# Side-chain edits to a nanobody against a viral tail protein

The target is a viral tail protein, or possibly one domain of it: MTKNNPYAQFASDTNAEKEGIWINYDLFRVLLARAGGSNAAYLKAADRKHRAMRRQGSQGVIALQRLARELLVEACIKDWQVRSEDGTFLPNTIQLPDGTIAPFNKENVEAVIFAMPNLADALNAEANNEQLYLAEELQEEAGN

The starting binder is a 112-residue nanobody: EVQLVESGGGLVQAGGSLRLSCVASGITSSRFFMAWYRQPPGNERDWVATILNELIFYADSVKGRFTVSRDNAKNTLYLQMNSLEPEDTATYYCWDNNNDIWGQGTLVTVSS

In silico complex, binder last:
Amino acid sequence: MTKNNPYAQFASDTNAEKEGIWINYDLFRVLLARAGGSNAAYLKAADRKHRAMRRQGSQGVIALQRLARELLVEACIKDWQVRSEDGTFLPNTIQLPDGTIAPFNKENVEAVIFAMPNLADALNAEANNEQLYLAEELQEEAGN
Amino acid sequence: EVQLVESGGGLVQAGGSLRLSCVASGITSSRFFMAWYRQPPGNERDWVATILNELIFYADSVKGRFTVSRDNAKNTLYLQMNSLEPEDTATYYCWDNNNDIWGQGTLVTVSS
Repeated sequence: MTKNNPYAQFASDTNAEKEGIWINYDLFRVLLARAGGSNAAYLKAADRKHRAMRRQGSQGVIALQRLARELLVEACIKDWQVRSEDGTFLPNTIQLPDGTIAPFNKENVEAVIFAMPNLADALNAEANNEQLYLAEELQEEAGN
Repeated sequence: EVQLVESGGGLVQAGGSLRLSCVASGITSSRFFMAWYRQPPGNERDWVATILNELIFYADSVKGRFTVSRDNAKNTLYLQMNSLEPEDTATYYCWDNNNDIWGQGTLVTVSS
């Protein structure tokens, strides 16, 4: 009964949720773990950061919006690759807002995410789209 | 295209209960980072509760009396308010972090 699981369309790929899937934007791609589900790093960071916000007495809209971006950077964005001139993706690279190609690291990711609110919102929406992390969907995309 | 509409407010006596609804349109079932706020008459908007995927956080003033829940099939966020007190009188708003949008609010009046 290998491929005839009646619940297959609802089964999550827990490794994809934790380690991420590649989201392609033509000139770059992002390895993006799920914002929730089996991604324990996300849930732990969310609990820790929200509790810290409560101790500071700051749960306004701006603080929660910042929290969402901090969680995206800390727990969802696992890698980044810029497409080179020959069309291949360069491991562990990110283009900064000034156009500079830089190493993938937390500081550089933060610089992009906080400077590019529409990109941050798009990545957050993808990380929260549970359909992207279903085992059956990932097998179909891989077999393109 | 994303819109939030709150409902369920009204006049209730102290000790009573109400359930507020926040219906989202133009949004997928992945409603993961939302919050309830309330604005008492003549005061600033106060945080009530956050739902962040599986995690739910409550303001100390409502913890144990208010419960947030979600119905993904109806694209609806709920706020169940029990043991209501006059200080709970406010306009209640839902807010969606992902789209930075608010509902119009629903008024809750708690009389003694």

The site is largely helical, covering target residues from Tyr42 to Arg54, Val61 to Leu71 and Asn124 to Asn128, along with nearby loops. Numbering is sequential along each chain and follows no antibody scheme. All structures and outcomes are computed, and none has been checked by experiment.

## Phenylalanine 32 to leucine, asparagine 97 to lysine

This variant is predicted to lose affinity. In the starting binder, Phe32 of CDR1 rests against target Asn124 and Asn128, while Asn97 of CDR3 hydrogen-bonds to the backbone of target Leu64. The variant has no reliable pose, and either edit could be responsible.

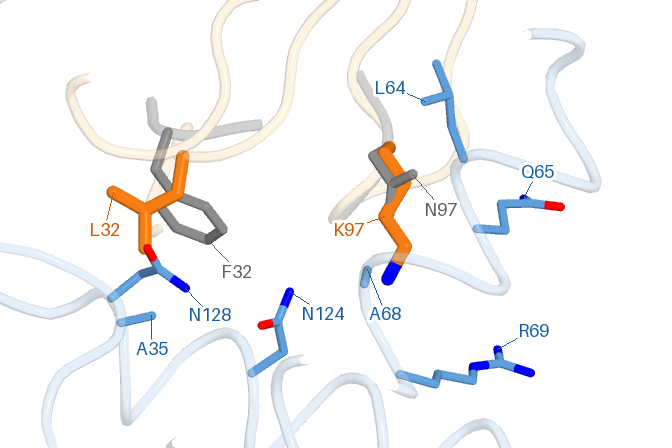
Phenylalanine 32 to leucine and asparagine 97 to lysine are overlaid on the earlier pose near target Leu64 and Asn128, with old side chains gray, new ones orange and target residues blue. Dashes in these pictures mark polar contacts in a single prediction; the text goes by what most predictions agree on, which may be fewer bonds.

## Asparagine 97 to phenylalanine, aspartate 100 to glycine

The computed binding call is a large loss. The original CDR3 residues hydrogen-bond to target Leu64 and Gln65. Neither replacement has a polar side chain, a plausible cause, although the new pose is uncertain.

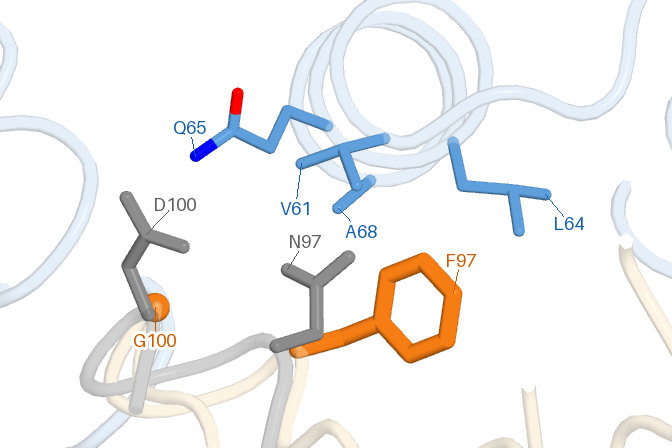
Asparagine 97 to phenylalanine and aspartate 100 to glycine appear beside target Leu64 and Gln65.

## Leucine 52 to isoleucine

The predicted verdict is greatly improved binding, and this variant becomes the running best. Leu52 in CDR2 contacts target Ala46, whereas Ile52 also reaches target Tyr42. Branching nearer the backbone seems to fit this nonpolar patch better, even though two hydrogen bonds disappear elsewhere.

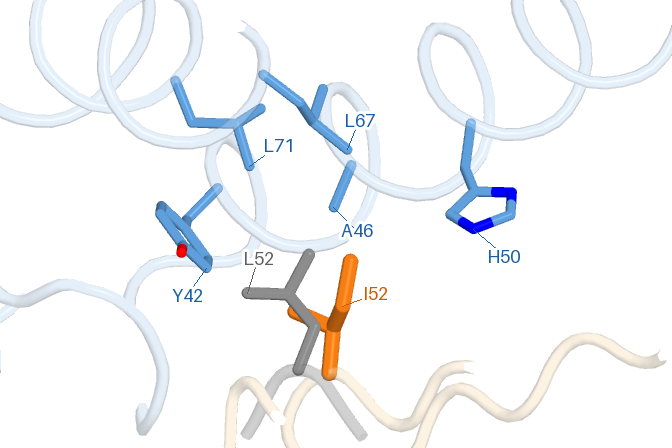
Leucine 52 to isoleucine is shown with target Tyr42 and Ala46.

## Serine 29 to glycine, isoleucine 52 to glutamate, phenylalanine 57 to tyrosine, tyrosine 58 to isoleucine

With these edits, the target is expected to find the binder a far looser partner. No dependable pose emerges. Placing a charge where Ile52 meets target Tyr42 and Ala46 is probably costly, but the other edits may contribute.

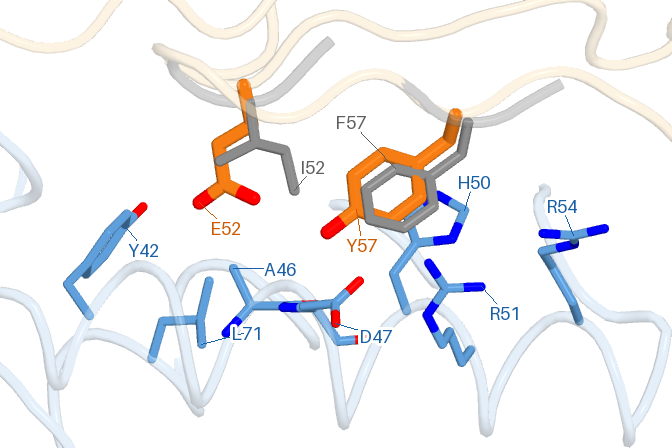
Isoleucine 52 to glutamate and phenylalanine 57 to tyrosine are overlaid on the earlier pose near target Tyr42, Ala46 and His50.

## Phenylalanine 57 to histidine

The modelled interaction loses much of its strength against the running best. Phe57 in CDR2 lies across target Asp47, His50 and Arg51. The variant cannot be placed with confidence, suggesting that a smaller, more polar ring covers this helix face poorly.

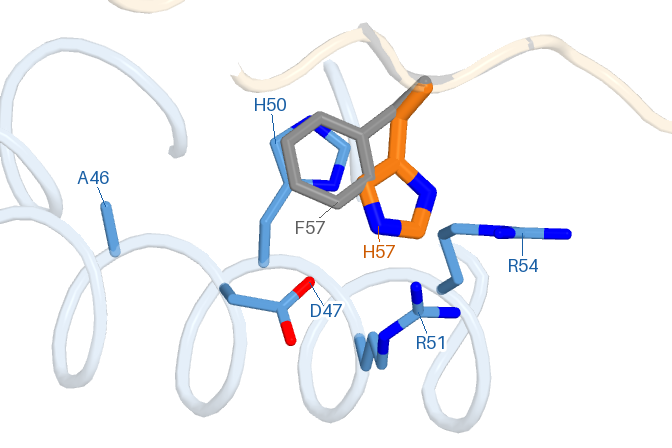
Phenylalanine 57 to histidine is overlaid on the earlier pose beside target Asp47, His50 and Arg51.

## Serine 30 to glycine, leucine 55 to threonine

If these edits were made, binding is predicted to be severely compromised. Binder Ser30 hydrogen-bonds to target Glu130, and Leu55 in CDR2 sits against target Leu43, Ala46 and Asp47. Removing the hydroxyl or shortening the nonpolar side chain could each matter, but the new contacts are unresolved.

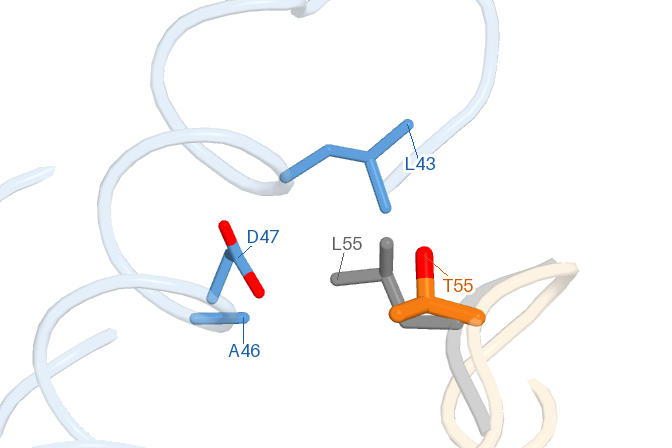
Leucine 55 to threonine is overlaid on the earlier pose near target Leu43, Ala46 and Asp47.

## Asparagine 97 to isoleucine

The isoleucine variant loses a great deal of predicted affinity. Ile97 touches target Leu64 but lacks the hydrogen bond that asparagine makes to its backbone, and binder Tyr37 loses its bond to target Val61. Nonpolar contact appears a poor substitute for the amide.

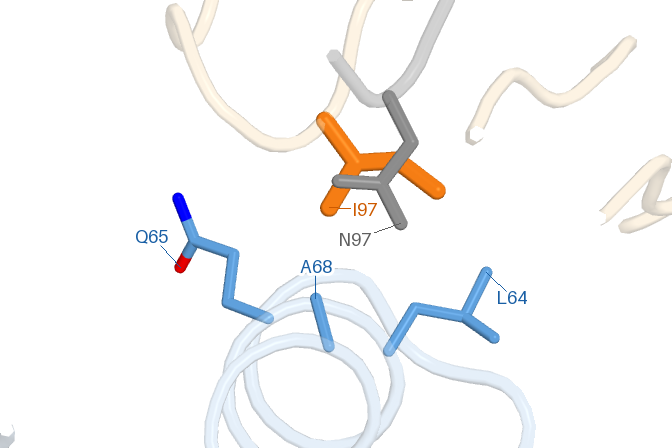
Asparagine 97 to isoleucine is shown with target Leu64, Gln65 and Ala68.

## Arginine 31 to aspartate, leucine 55 to phenylalanine

The binding call for this pair is a large predicted loss. Binder position 31 trades contact with target Asn128 for a salt bridge to target Arg34. Phe55 keeps target Leu43 and Asp47 but loses Ala46, so the ring may fit less well than leucine, though neither edit is tested alone.

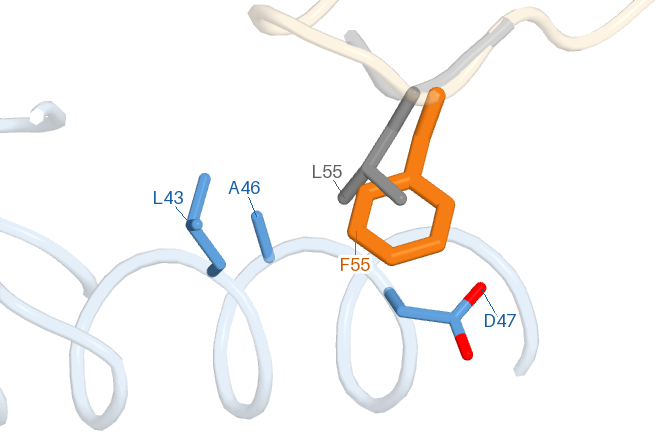
Leucine 55 to phenylalanine appears against target Leu43, Ala46 and Asp47.

## Threonine 28 to asparagine, glutamate 54 to valine, asparagine 98 to valine, aspartate 100 to serine

The computed verdict is improved binding, and all four edits join Ile52 in the running best. In the binder, Asn28 makes no lasting contact, Val54 still touches target Leu43, Val98 grazes the helix around target Ala125, and Ser100 preserves the hydrogen bond to target Gln65. Binder Asn97 gains contact with target Leu64 and a bond to the target Gln65 backbone. CDR3 may therefore sit better, but no single edit can be credited.

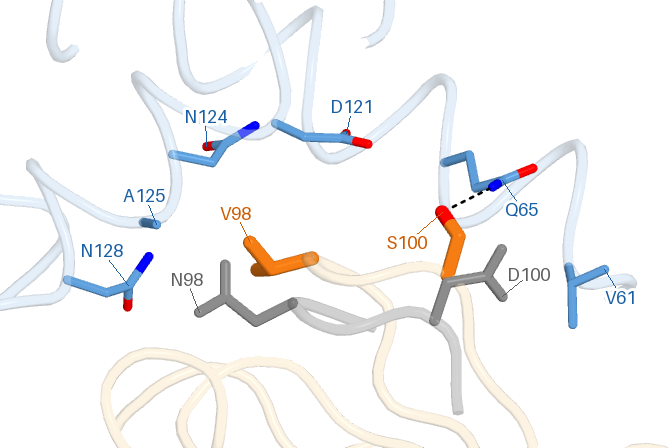
Asparagine 98 to valine and aspartate 100 to serine are shown with target Gln65, Ala125 and Asn128.

## Serine 29 to methionine

With methionine here, the target is expected to find the binder an essentially unchanged partner. Neither side chain at this CDR1 position engages the target consistently, and the running best keeps serine.

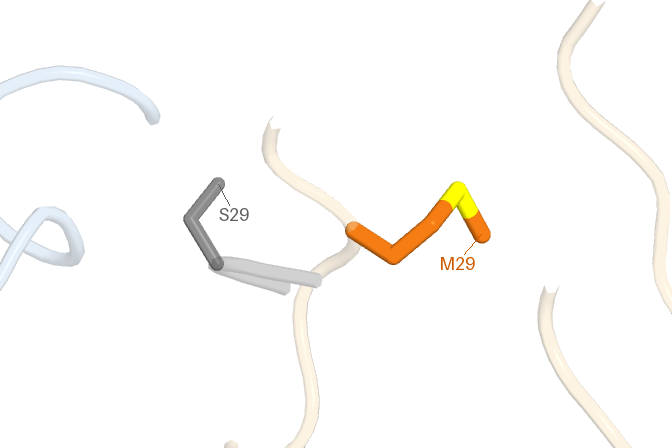
Serine 29 to methionine is shown with the old binder overlaid on the new pose and no target residue nearby.

## Tryptophan 95 to glutamate, asparagine 97 to histidine

The modelled interaction is far weaker than that of the running best. Trp95 in CDR3 covers target Val61 and Gln65, whereas Glu95 finds no stable partner, and His97 loses asparagine's bonds to the target backbone. The pose shifts, and binder Phe33 leaves target Leu67 and Ala68.

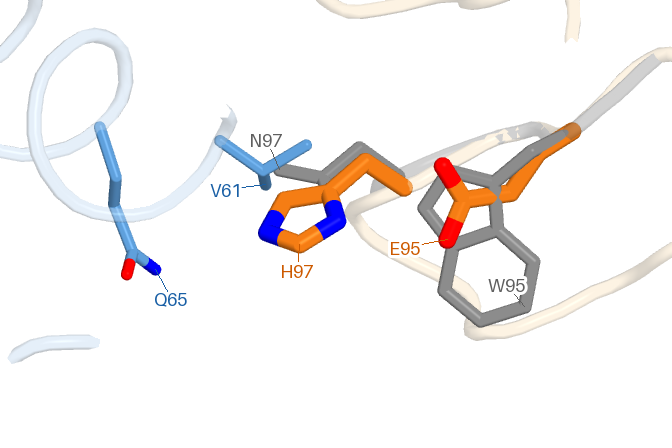
Tryptophan 95 to glutamate and asparagine 97 to histidine appear near target Val61 and Gln65, with the old binder overlaid on the new pose.

## Phenylalanine 33 to histidine, threonine 50 to alanine, valine 54 to glutamine, valine 98 to lysine

These edits would be expected to compromise binding badly. Binder Phe33 occupies a nonpolar patch formed by target Leu64, Leu67 and Ala68, and binder Thr50 hydrogen-bonds to target His50. A polar ring and a missing hydroxyl could undermine both contacts, but with four edits and no trustworthy pose, the cause stays open.

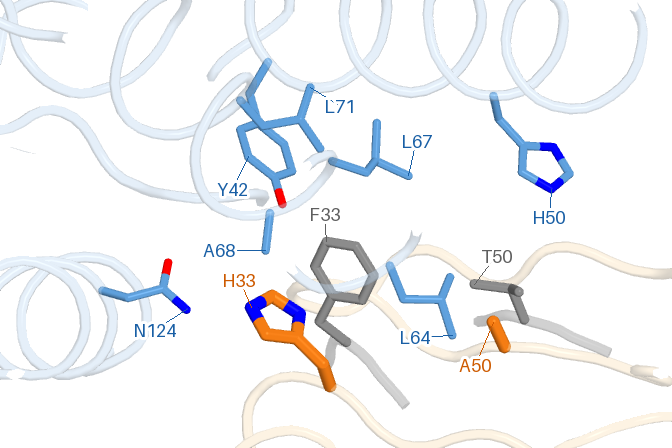
Phenylalanine 33 to histidine and threonine 50 to alanine are shown with target His50, Leu64 and Leu67.

## Phenylalanine 33 to leucine

The leucine variant loses predicted affinity. Leu33 retains target Ala68 but no longer reaches Leu64 or Leu67, and binder Asn97 loses its bonds to the target backbone. The patch seems to need the ring's size as well as its hydrophobicity.

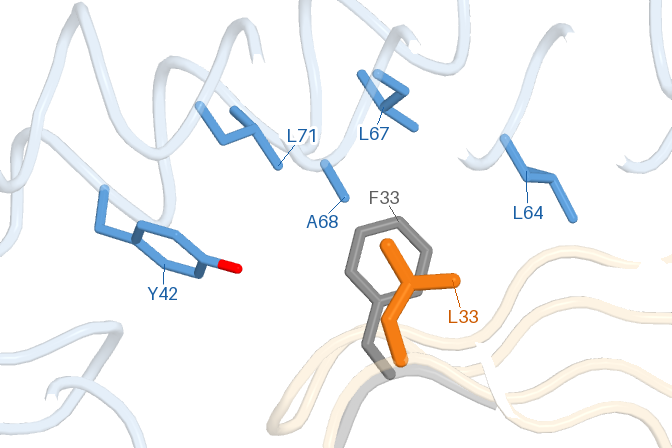
Phenylalanine 33 to leucine appears beside target Leu64, Leu67 and Ala68.

## Asparagine 97 to histidine

The computed call is a large loss of binding. Asn97 bonds to the backbone of target Leu64 and Gln65, while His97 merely brushes target Val61. Binder Asn53 and Ser100 also lose hydrogen bonds. Polarity alone is apparently insufficient, and the compact shape of the amide probably matters.

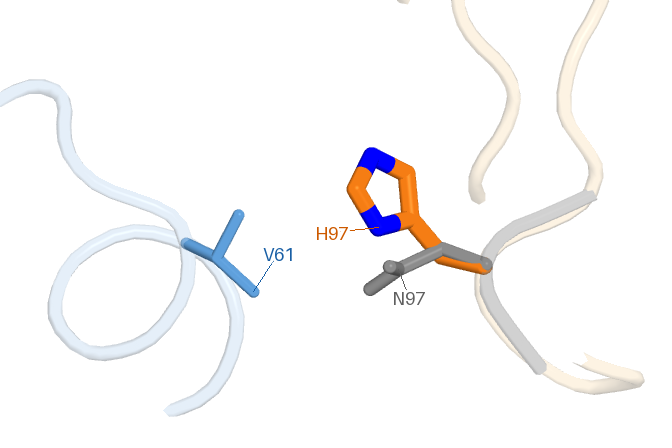
Asparagine 97 to histidine appears near target Val61, with the old binder overlaid on the new pose.

## Phenylalanine 32 to tyrosine, isoleucine 52 to leucine, asparagine 97 to phenylalanine, valine 98 to asparagine

The predicted verdict is sharply reduced binding. Tyr32 keeps contact with target Asn128, but Leu52 only skims the target and Asn98 has no persistent contact. Phe97 lies against target Val61, Leu64 and Gln65 without hydrogen bonds. The result agrees with the single edits at positions 52 and 97, though their shares cannot be separated.

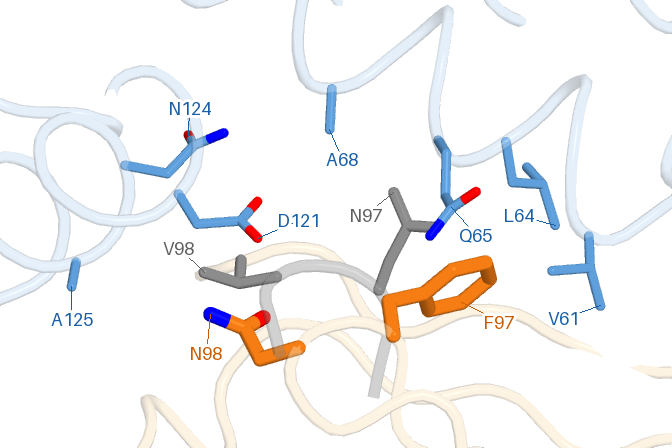
Asparagine 97 to phenylalanine and valine 98 to asparagine are shown with target Leu64, Gln65 and Asn124.

## Phenylalanine 32 to asparagine, valine 54 to glutamate

With this pair, the target is predicted to find the binder a tighter partner, and both edits are kept. Where Phe32 simply touches target Asn128, Asn32 hydrogen-bonds to its backbone and side chain. Glu54 restores the starting residue and still contacts target Leu43. The new bonds are a plausible explanation, although neither edit is isolated.

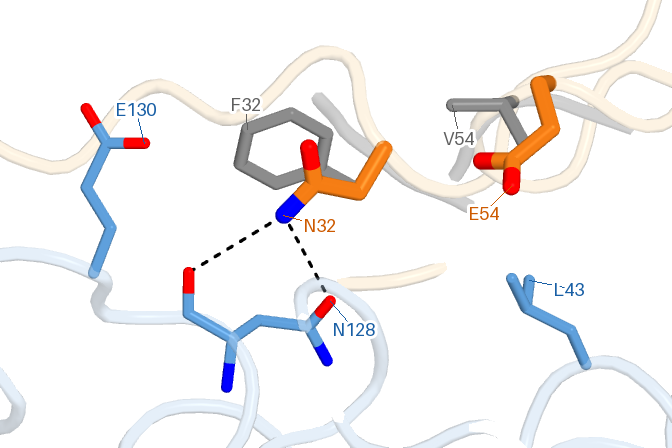
Phenylalanine 32 to asparagine and valine 54 to glutamate appear with target Leu43, Asn128 and Glu130.

## The combined edits and the target's preferences

The best design overall has this sequence: EVQLVESGGGLVQAGGSLRLSCVASGINSSRNFMAWYRQPPGNERDWVATIINELIFYADSVKGRFTVSRDNAKNTLYLQMNSLEPEDTATYYCWDNVNSIWGQGTLVTVSS

It carries threonine 28 to asparagine, phenylalanine 32 to asparagine, leucine 52 to isoleucine, asparagine 98 to valine and aspartate 100 to serine. Its interface is modelled with confidence, and its predicted binding is far better than that of the start.

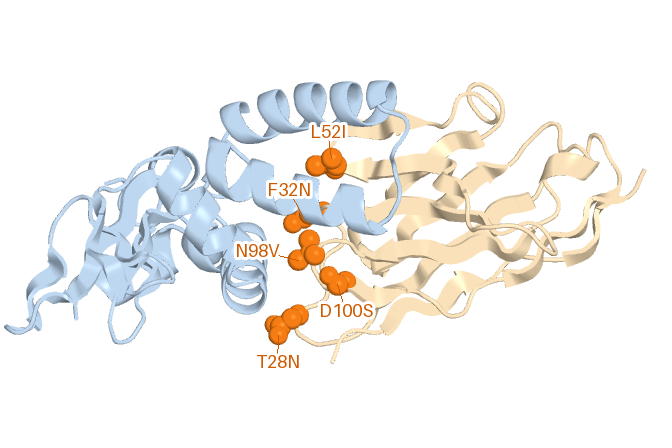
The final complex shows the target in pale blue and the binder in pale orange, with side chains that differ from the start as orange spheres.

The predictions favor closely fitted nonpolar side chains along the target helices: binder Phe33 on target Leu64, Leu67 and Ala68, binder Ile52 on target Ala46, and binder Phe57 on target His50 and Arg51. Binder Leu55, Trp95 and the hydrogen-bonding Thr50 also look worth keeping, although they are changed only alongside other edits. The binder framework adds untested contacts through Tyr37, Trp47 and Trp102, and through a salt bridge from Asp60 to target Arg54.

Around this core, the predictions favor small polar residues, above all binder Asn97 against the backbone of target Leu64, since every variant replacing it fares worse. Binder Asn32 at target Asn128, Ser100 at target Gln65 and the nonpolar Val98 at target Ala125 have support only from combined edits. Binder positions 29 and 54 appear more tolerant. The changes to avoid are smaller or more polar side chains in the nonpolar core, and bulkier or nonpolar ones in place of the amide at position 97.